# Designing a nanobody against an SbsA Ig-like domain

The target is an SbsA Ig-like domain-containing protein from Poribacteria bacterium.

Target sequence, possibly one domain of the protein: MAGSPVRRWARAAPGVALAALISVLHVGCDGDSDGVDLGDVTPPSVLATSPMAGDEAGPDVRLTVVFDEDVDSGSAADGISLIGVAGSVAYDAPTRTAAFEPDEPLDPGAYTLSIRSVRDLAGNVMVGAVTVSFVVR

Starting nanobody, numbered sequentially along the chain: EVQLVESGGGLVQPGGSLRLSCAASDYTFSSYPMGWYRQAPGKGREFVAAISTRGNTAYADSVKGRFTISRDNSKNTVYLQMNSLRAEDTAVYYCAALLSYGDFTAYWGQGTQVTVSS

Co-folded model of the target and the binder:
């Protein structure tokens, strides 16, 4: 019995993002047979964050992640963290926004917010991980 | 490379309305989720609204019910209709073409000033 948590990750090579951007193929053709209206197969995506990568912020910065659809609040709480910083996550379904609240104001320095393994209410898990690297002054 | 130009900012009284526009330089516009962010003096840049490539929208709590984001792919333009404006909405508003793989970043416009003042 492996104490190692890893069952699964691995995946996804986000490095081909440029190629993927141009080749979503049910595009335009006759994709009706494979799910124009089967949105249940579409994983959630991060639509916005505050701060964004490279931003500077104050020690009381509000850390938010907005999804393009409603997500499971437990998975958002488990999947959203500020690396090395204690805090909690609250999810507001009407705005599809999760907020990470540090337990203490942030010291000056560089930080990374990590969003991974969040799933929608149909059980589809986001593809890959999203990070936001920012600086507190 | 996407070039974004915002317009429609200005001075408005509390309770008033403004409509911001953001025109993109080429037809790759339809391939990007688009957003509006704002920055008040001395504050960090904060999320206002976003619209996905499929038209799904999201809003910050502070603007929900008052602001509406929309896009017109035939004009390569995204809009932010701002109603019931308040003094705390005063900021420079930035249009963004969003990149949501790996580190979350954007192509940014130059910004347009919105001032809500009696």
């Amino acid at each position: 019995m492996a104490g190692s948590p890893v069952r699964r990750w691995a995946r996804a090579a986000p490095g081909v993002a440029l190629a993927a951007l141009i080749s979503v193929l049910h595009v335009g053709c006759d994709g009706d047979s494979d799910g124009v209206d089967l949105g249940d197969v579409t994983p959630p995506s991060v639509l916005a964050t505050s701060p964004m990568a490279g931003d500077e912020a104050g020690p009381d910065v509000r850390l938010t992640v907005v999804f393009d659809e409603d997500v499971d609040s437990g998975s958002a709480a488990d999947g959203i963290s500020l690396i090395g910083v204690a805090g909690s996550v609250a999810y507001d379904a009407p705005t599809r926004t999760a907020a990470f609240e540090p337990d203490e104001p942030l010291d000056p320095g560089a930080y990374t917010l990590s969003i991974r393994s969040v799933r929608d209410l149909a059980g589809n898990v986001m593809v890959g991980a999203v990070t936001v690297s920012f600086v507190v002054r | 490379e996407v070039q974004l130009v915002e317009s429609g900012g200005g001075l408005v009284q509390p309770g008033g309305s403004l409509r911001l526009s953001c025109a993109a330089s080429d037809y790759t516009f339809s391939s990007y989720p688009m957003g509006w962010y704002r920055q008040a003096p001395g504050k960090g840049r904060e999320f206002v609204a976003a619209i996905s490539t499929r038209g799904n929208t999201a809003y910050a709590d502070s603007v929900k019910g008052r602001f509406t984001i929309s896009r017109d792919n035939s004009k390569n333009t995204v809009y932010l209709q701002m109603n019931s404006l308040r003094a705390e909405d005063t900021a420079v508003y930035y249009c963004a073409a969003l990149l949501s793989y790996g580190d979350f970043t954007a192509y940014w416009g130059q910004g347009t000033q919105v001032t809500v003042s009696s």

Every structure and binding outcome here is a computational prediction rather than a measurement.

## 1. F104L

Binder F104, in CDR3, packs against target V46, L47, A48, T49, M52 and V130, and forms backbone hydrogen bonds with A53 and T131. Can leucine do the same job?

Predicted binding is reduced, and the starting design remains the parent. The candidate has no reliable pose, but leucine may be too small to cover this broad, mostly nonpolar patch.

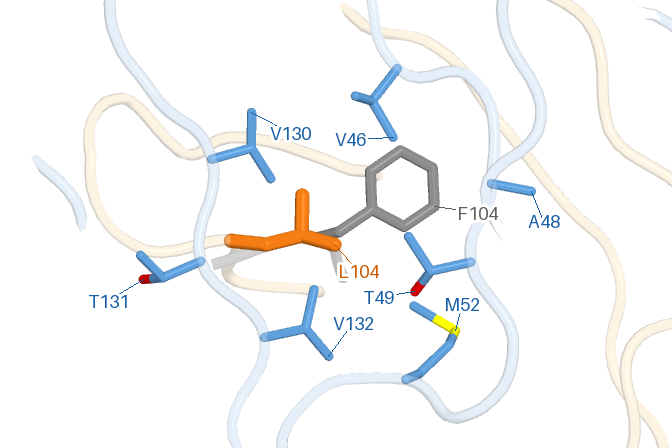
F104L near target V46, M52 and V130, with the old side chain gray, the new one orange and target residues blue. Each close-up shows one of several predicted models, with close polar atoms joined by dashes; the text follows the consensus of the predictions, so the two can differ.

## 2. S52L and D103S

Binder S52, in CDR2, grazes target L47, while D103, in CDR3, hydrogen-bonds to T131 and the backbone of S133. What follows from leucine at 52 and serine at 103?

The candidate falls far behind in the prediction and is dropped. Its placement is uncertain, so contacts cannot explain the loss, and either mutation could be responsible.

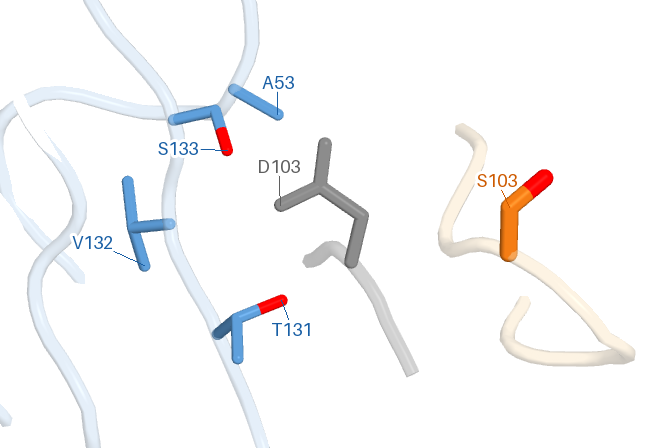
D103S, laid onto the parent's pose, near target A53, T131 and S133.

## 3. N56I and D103T

Binder N56, in CDR2, lightly touches target L47 and D68. How does isoleucine fare there when threonine also replaces the hydrogen-bonding D103?

Predicted binding is greatly improved, and this candidate becomes the parent. The pose shifts: I56 packs against target D68, while T103 only brushes A53 and T131. The aspartate's hydrogen bonds are evidently dispensable here. Added packing or one less negative charge facing an acidic target may help, but neither mutation can be credited alone.

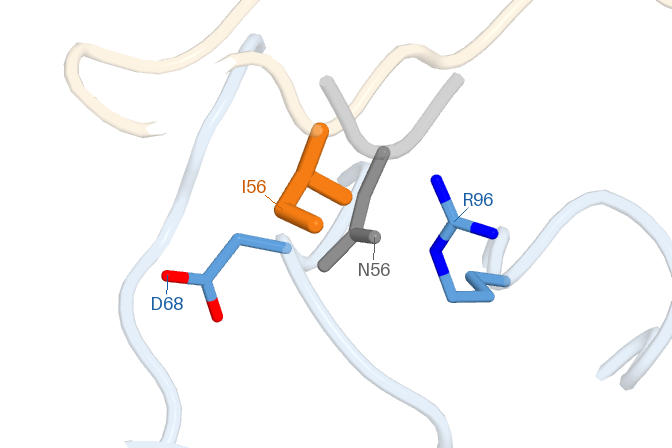
N56I beside target D68 and R96.

## 4. S31Y and F104W

Binder S31, in CDR1, grazes target L18, and F104 still covers the patch from V46 to V130. What do larger aromatics at both positions bring?

This pair ranks far lower and is discarded. Y31 finds no steady contact. W104 keeps the old packing and reaches target V132, but the pose moves and binder K64 loses its hydrogen bond to the target's P94 backbone. The larger ring may displace the binder, although Y31 could contribute.

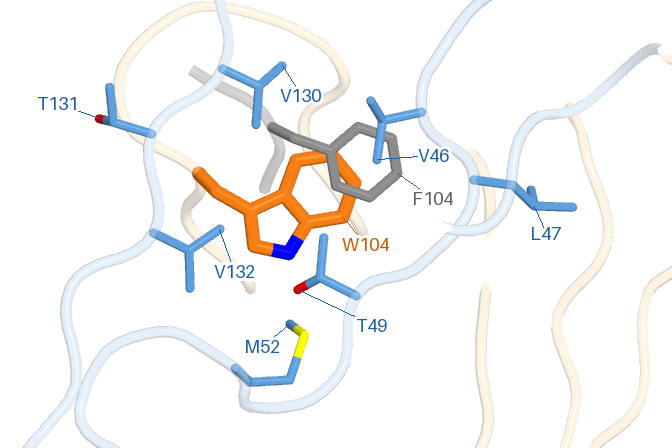
F104W among target V46, M52, V130 and V132.

## 5. F104Y

Tyrosine adds only a hydroxyl to binder F104, which lies against target L47, A48 and their neighbors. How does the patch respond?

The candidate comes out behind in the prediction, so F104 stays. Y104 hydrogen-bonds to the target's L47 backbone and reaches V132, but stops packing against L47 and A48. In the shifted pose, binder R54 gains contact with target T42 and G102 with A129, while F47 loses V66 and K64 loses P94. Together, the substitutions at 104 suggest a site closely matched to phenylalanine.

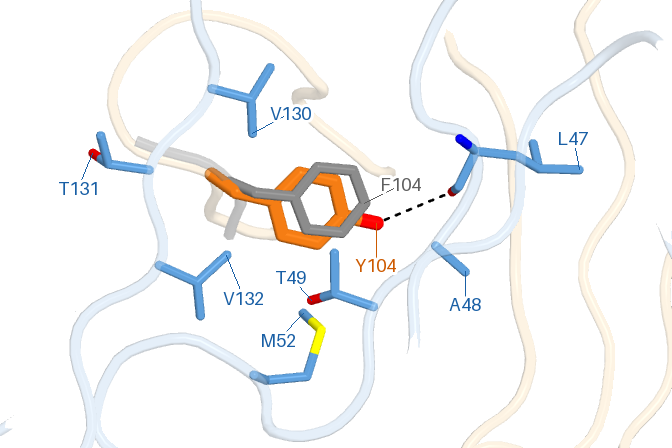
F104Y among target L47, A48, M52 and V132.

## 6. R54Y

Binder R54, in CDR2, has no steady target contact. Does trading its charge for an aromatic ring matter?

Predicted binding is essentially unchanged, and the parent is kept. Y54 finds no stable partner either, which probably explains the indifference.

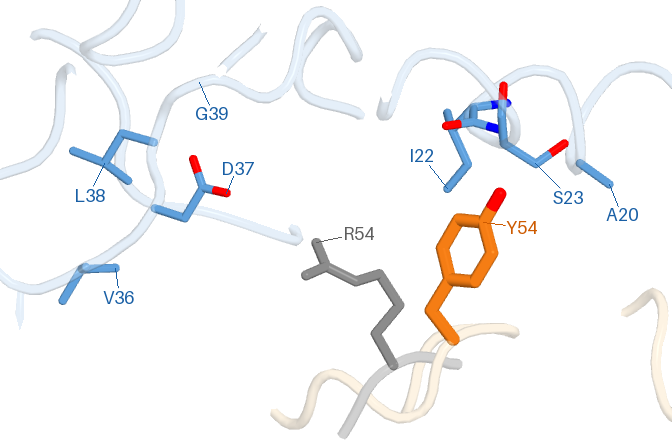
R54Y with target I22, V36, D37 and L38.

## 7. T105M and Y107W

In the binder's CDR3, T105 skims target M52 and A53, and Y107 makes no lasting contact. What does extra hydrophobic bulk do here?

The candidate ranks about level with the parent and is not adopted. M105 skims the same residues and W107 remains unengaged, so the added bulk apparently buries little.

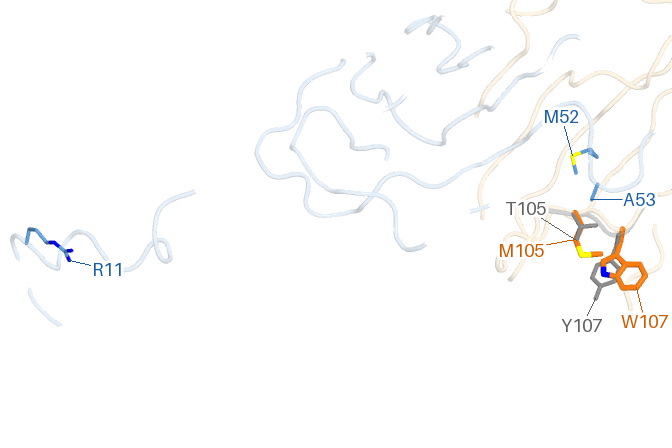
T105M and Y107W with target R11, M52 and A53.

## 8. S31L and I56L

Binder S31 sits lightly against target L18, and I56 packs against D68. How does leucine at both positions compare?

It ranks lower, and the parent stands. L31 has no steady partner. L56 packs against target D68 and R96, but binder K64 loses its bond to P94. Moving the branch point at 56 may alter how the binder sits, though this pair cannot separate the two mutations.

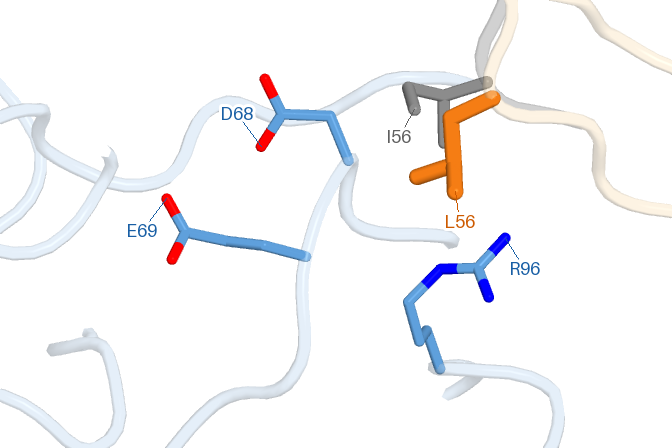
I56L near target D68, E69 and R96.

## 9. I51T and L98Y

Binder I51, in CDR2, grazes target L47, while L98, in CDR3, grazes L47 and M52. What happens with threonine at 51 and tyrosine at 98?

Predicted binding is reduced, so the pair is set aside. T51 still grazes target L47, and Y98 packs against M52. These contacts do not explain the loss. Position 51 usually faces a nanobody's core, where a smaller, polar residue might weaken support for CDR2.

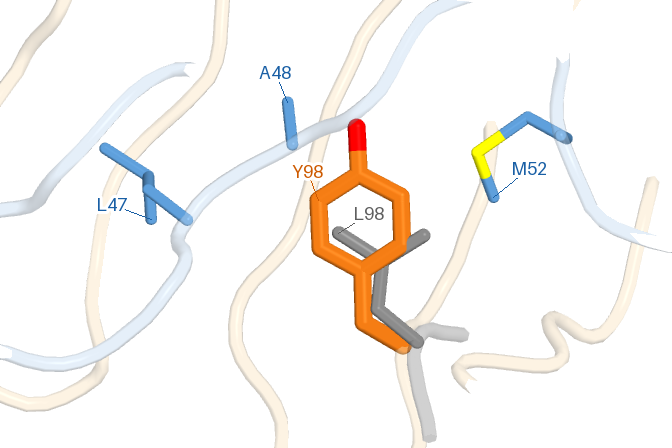
L98Y beside target L47, A48 and M52.

## 10. S31A

Binder S31 makes only glancing contact with target L18. What does removing its hydroxyl do?

The prediction barely moves, and the parent stays. A31 has no steady contact, suggesting that the serine contributes little.

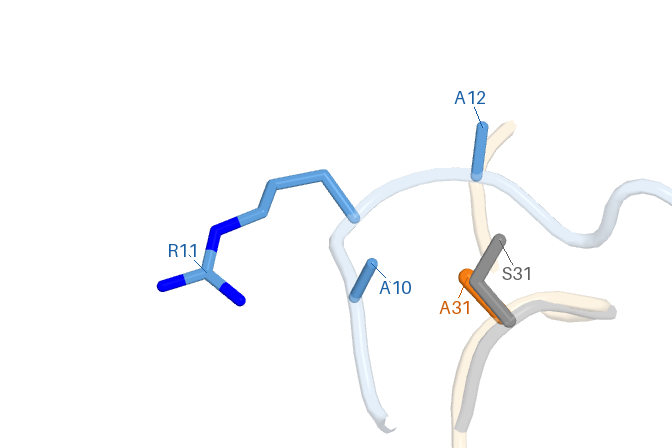
S31A, with the parent laid onto the new pose, near target A10, R11 and A12.

## 11. S31T and Y59T

Binder S31 brushes target L18, and Y59, in CDR2, brushes T95. How does threonine serve at both sites?

The two designs rank about the same, and the parent is retained. Neither threonine holds a contact, so both sites seem peripheral. Binder K64 also loses its bond to target P94, which suggests that this loss alone need not be costly.

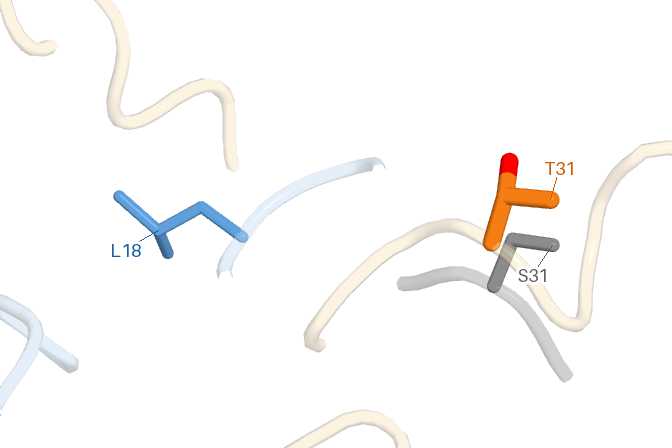
S31T near target L18.

## 12. G102N

Binder G102, in CDR3, forms a backbone-to-backbone hydrogen bond with target T131. What is the effect of giving it a side chain?

Predicted binding is about unchanged, and G102 is kept. The pose shifts, yet N102 makes the same bond, presumably because this contact depends on the main chain.

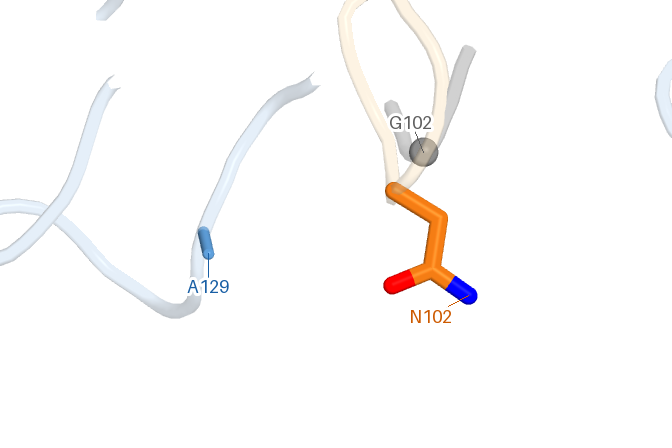
G102N near target A129.

## 13. P33D

Binder P33, in CDR1, only grazes target L47 in the current parent. How does aspartate fare beside this hydrophobic residue?

It comes out ahead in the prediction, and the candidate becomes the new parent. D33 packs against target L47. A carboxylate is no natural partner for leucine, so the contact is an incomplete explanation; removing proline's backbone constraint may let the loop settle closer.

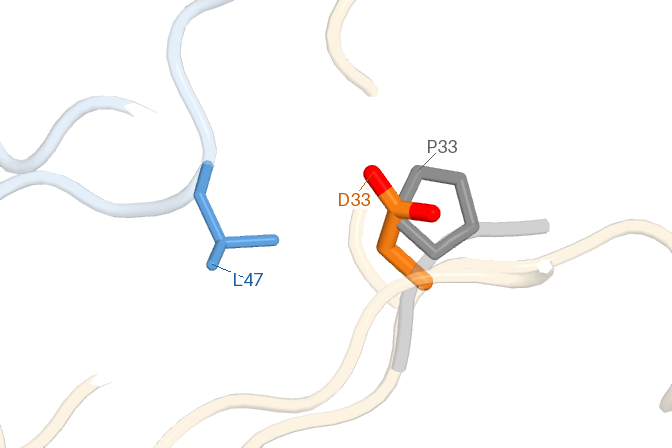
P33D beside target L47.

## 14. I56L

Binder I56 packs against target D68. What does leucine do as the only mutation, now that the parent carries D33?

The candidate ranks far lower, and I56 stays. L56 merely brushes target L47, D68, E69 and R96. The pose shifts, costing binder Y37 its packing against T49 and K64 its bond to P94. As candidate 8 hinted, isoleucine's branching close to the backbone seems to suit this site better.

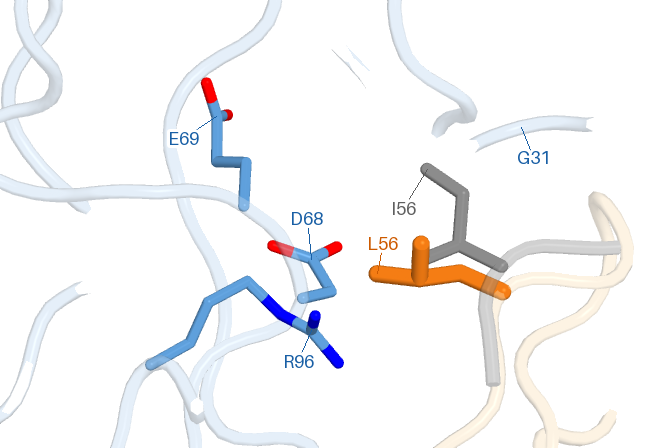
I56L with target D68, E69 and R96.

## 15. A58T

Binder A58, in CDR2, lightly touches target L47, V66 and R96. What comes of a somewhat larger side chain?

Predicted binding is sharply reduced, so alanine is retained. T58 packs against target L47 and V66, but binder Y37 loses its packing against T49 and R45 its salt bridge with D55. Threonine may act as a wedge, gaining local contact while loosening the framework's hold.

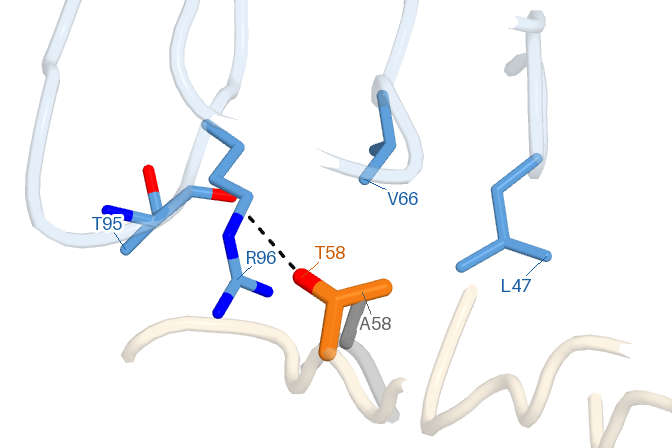
A58T among target L47, V66, T95 and R96.

## 16. L98Y

Binder L98 grazes target L47 and M52. How does tyrosine fare there with I51 intact and D33 present?

This candidate ranks higher and is carried forward. Y98 packs against target M52 and hydrogen-bonds to the L47 backbone, using both ring and hydroxyl. That apparently outweighs the loss of binder D33's packing against L47 and F104's backbone bond with T131. I51T may have caused candidate 9's decline, but the parents also differ at 33, leaving this uncertain.

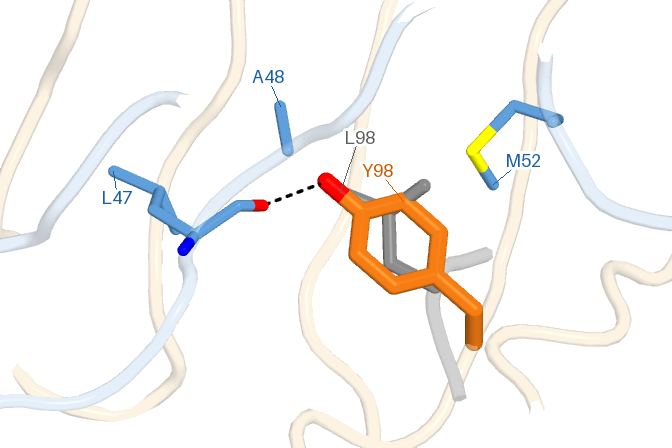
L98Y with target L47, A48 and M52.

## What this target wants from a binder

The best design carries P33D, N56I, L98Y and D103T. It ranks far above the start, with a confidently predicted interface.

Final sequence: EVQLVESGGGLVQPGGSLRLSCAASDYTFSSYDMGWYRQAPGKGREFVAAISTRGITAYADSVKGRFTISRDNSKNTVYLQMNSLRAEDTAVYYCAAYLSYGTFTAYWGQGTQVTVSS

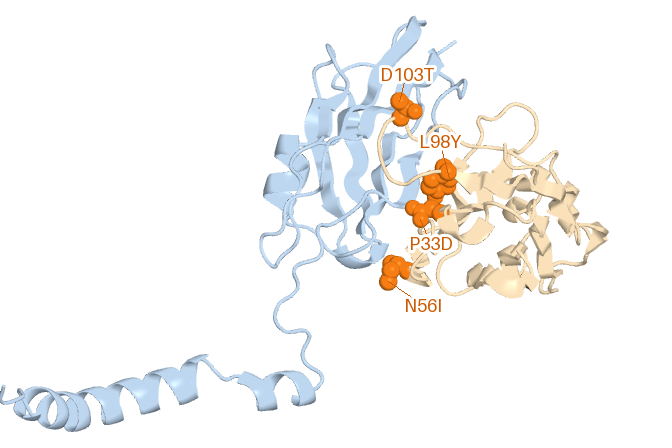
The final complex, with the target pale blue, the binder pale orange and the mutated side chains as orange spheres.

The predictions favor aromatic coverage of the target's V46–M52 stretch and V130. Binder F104 spans this patch, Y98 adds packing and a backbone hydrogen bond, and A50 meets L47. From the framework, F47 covers target A48 and V66, while Y37 and W108 meet M52.

Polar contacts surround this center. Binder R45 and R54 form salt bridges with target D55 and D68, although R54 was replaceable in an earlier parent. Binder Y37, T57, K64 and G102 hydrogen-bond to target T49, R96, P94 and T131, respectively.

The predictions also favor isoleucine at binder position 56, against target D68, a small alanine at 58, and aspartate over proline at 33. T103 is supported only in combination with I56. They disfavor leucine or tyrosine at 104, leucine at 56 and threonine at 58; S52L, I51T and F104W are suspect but appeared only in pairs. The changes tried at 31, 59, 102, 105 and 107 offer no predicted gain. Above all, avoid gaining one local contact at the expense of the fit across the interface.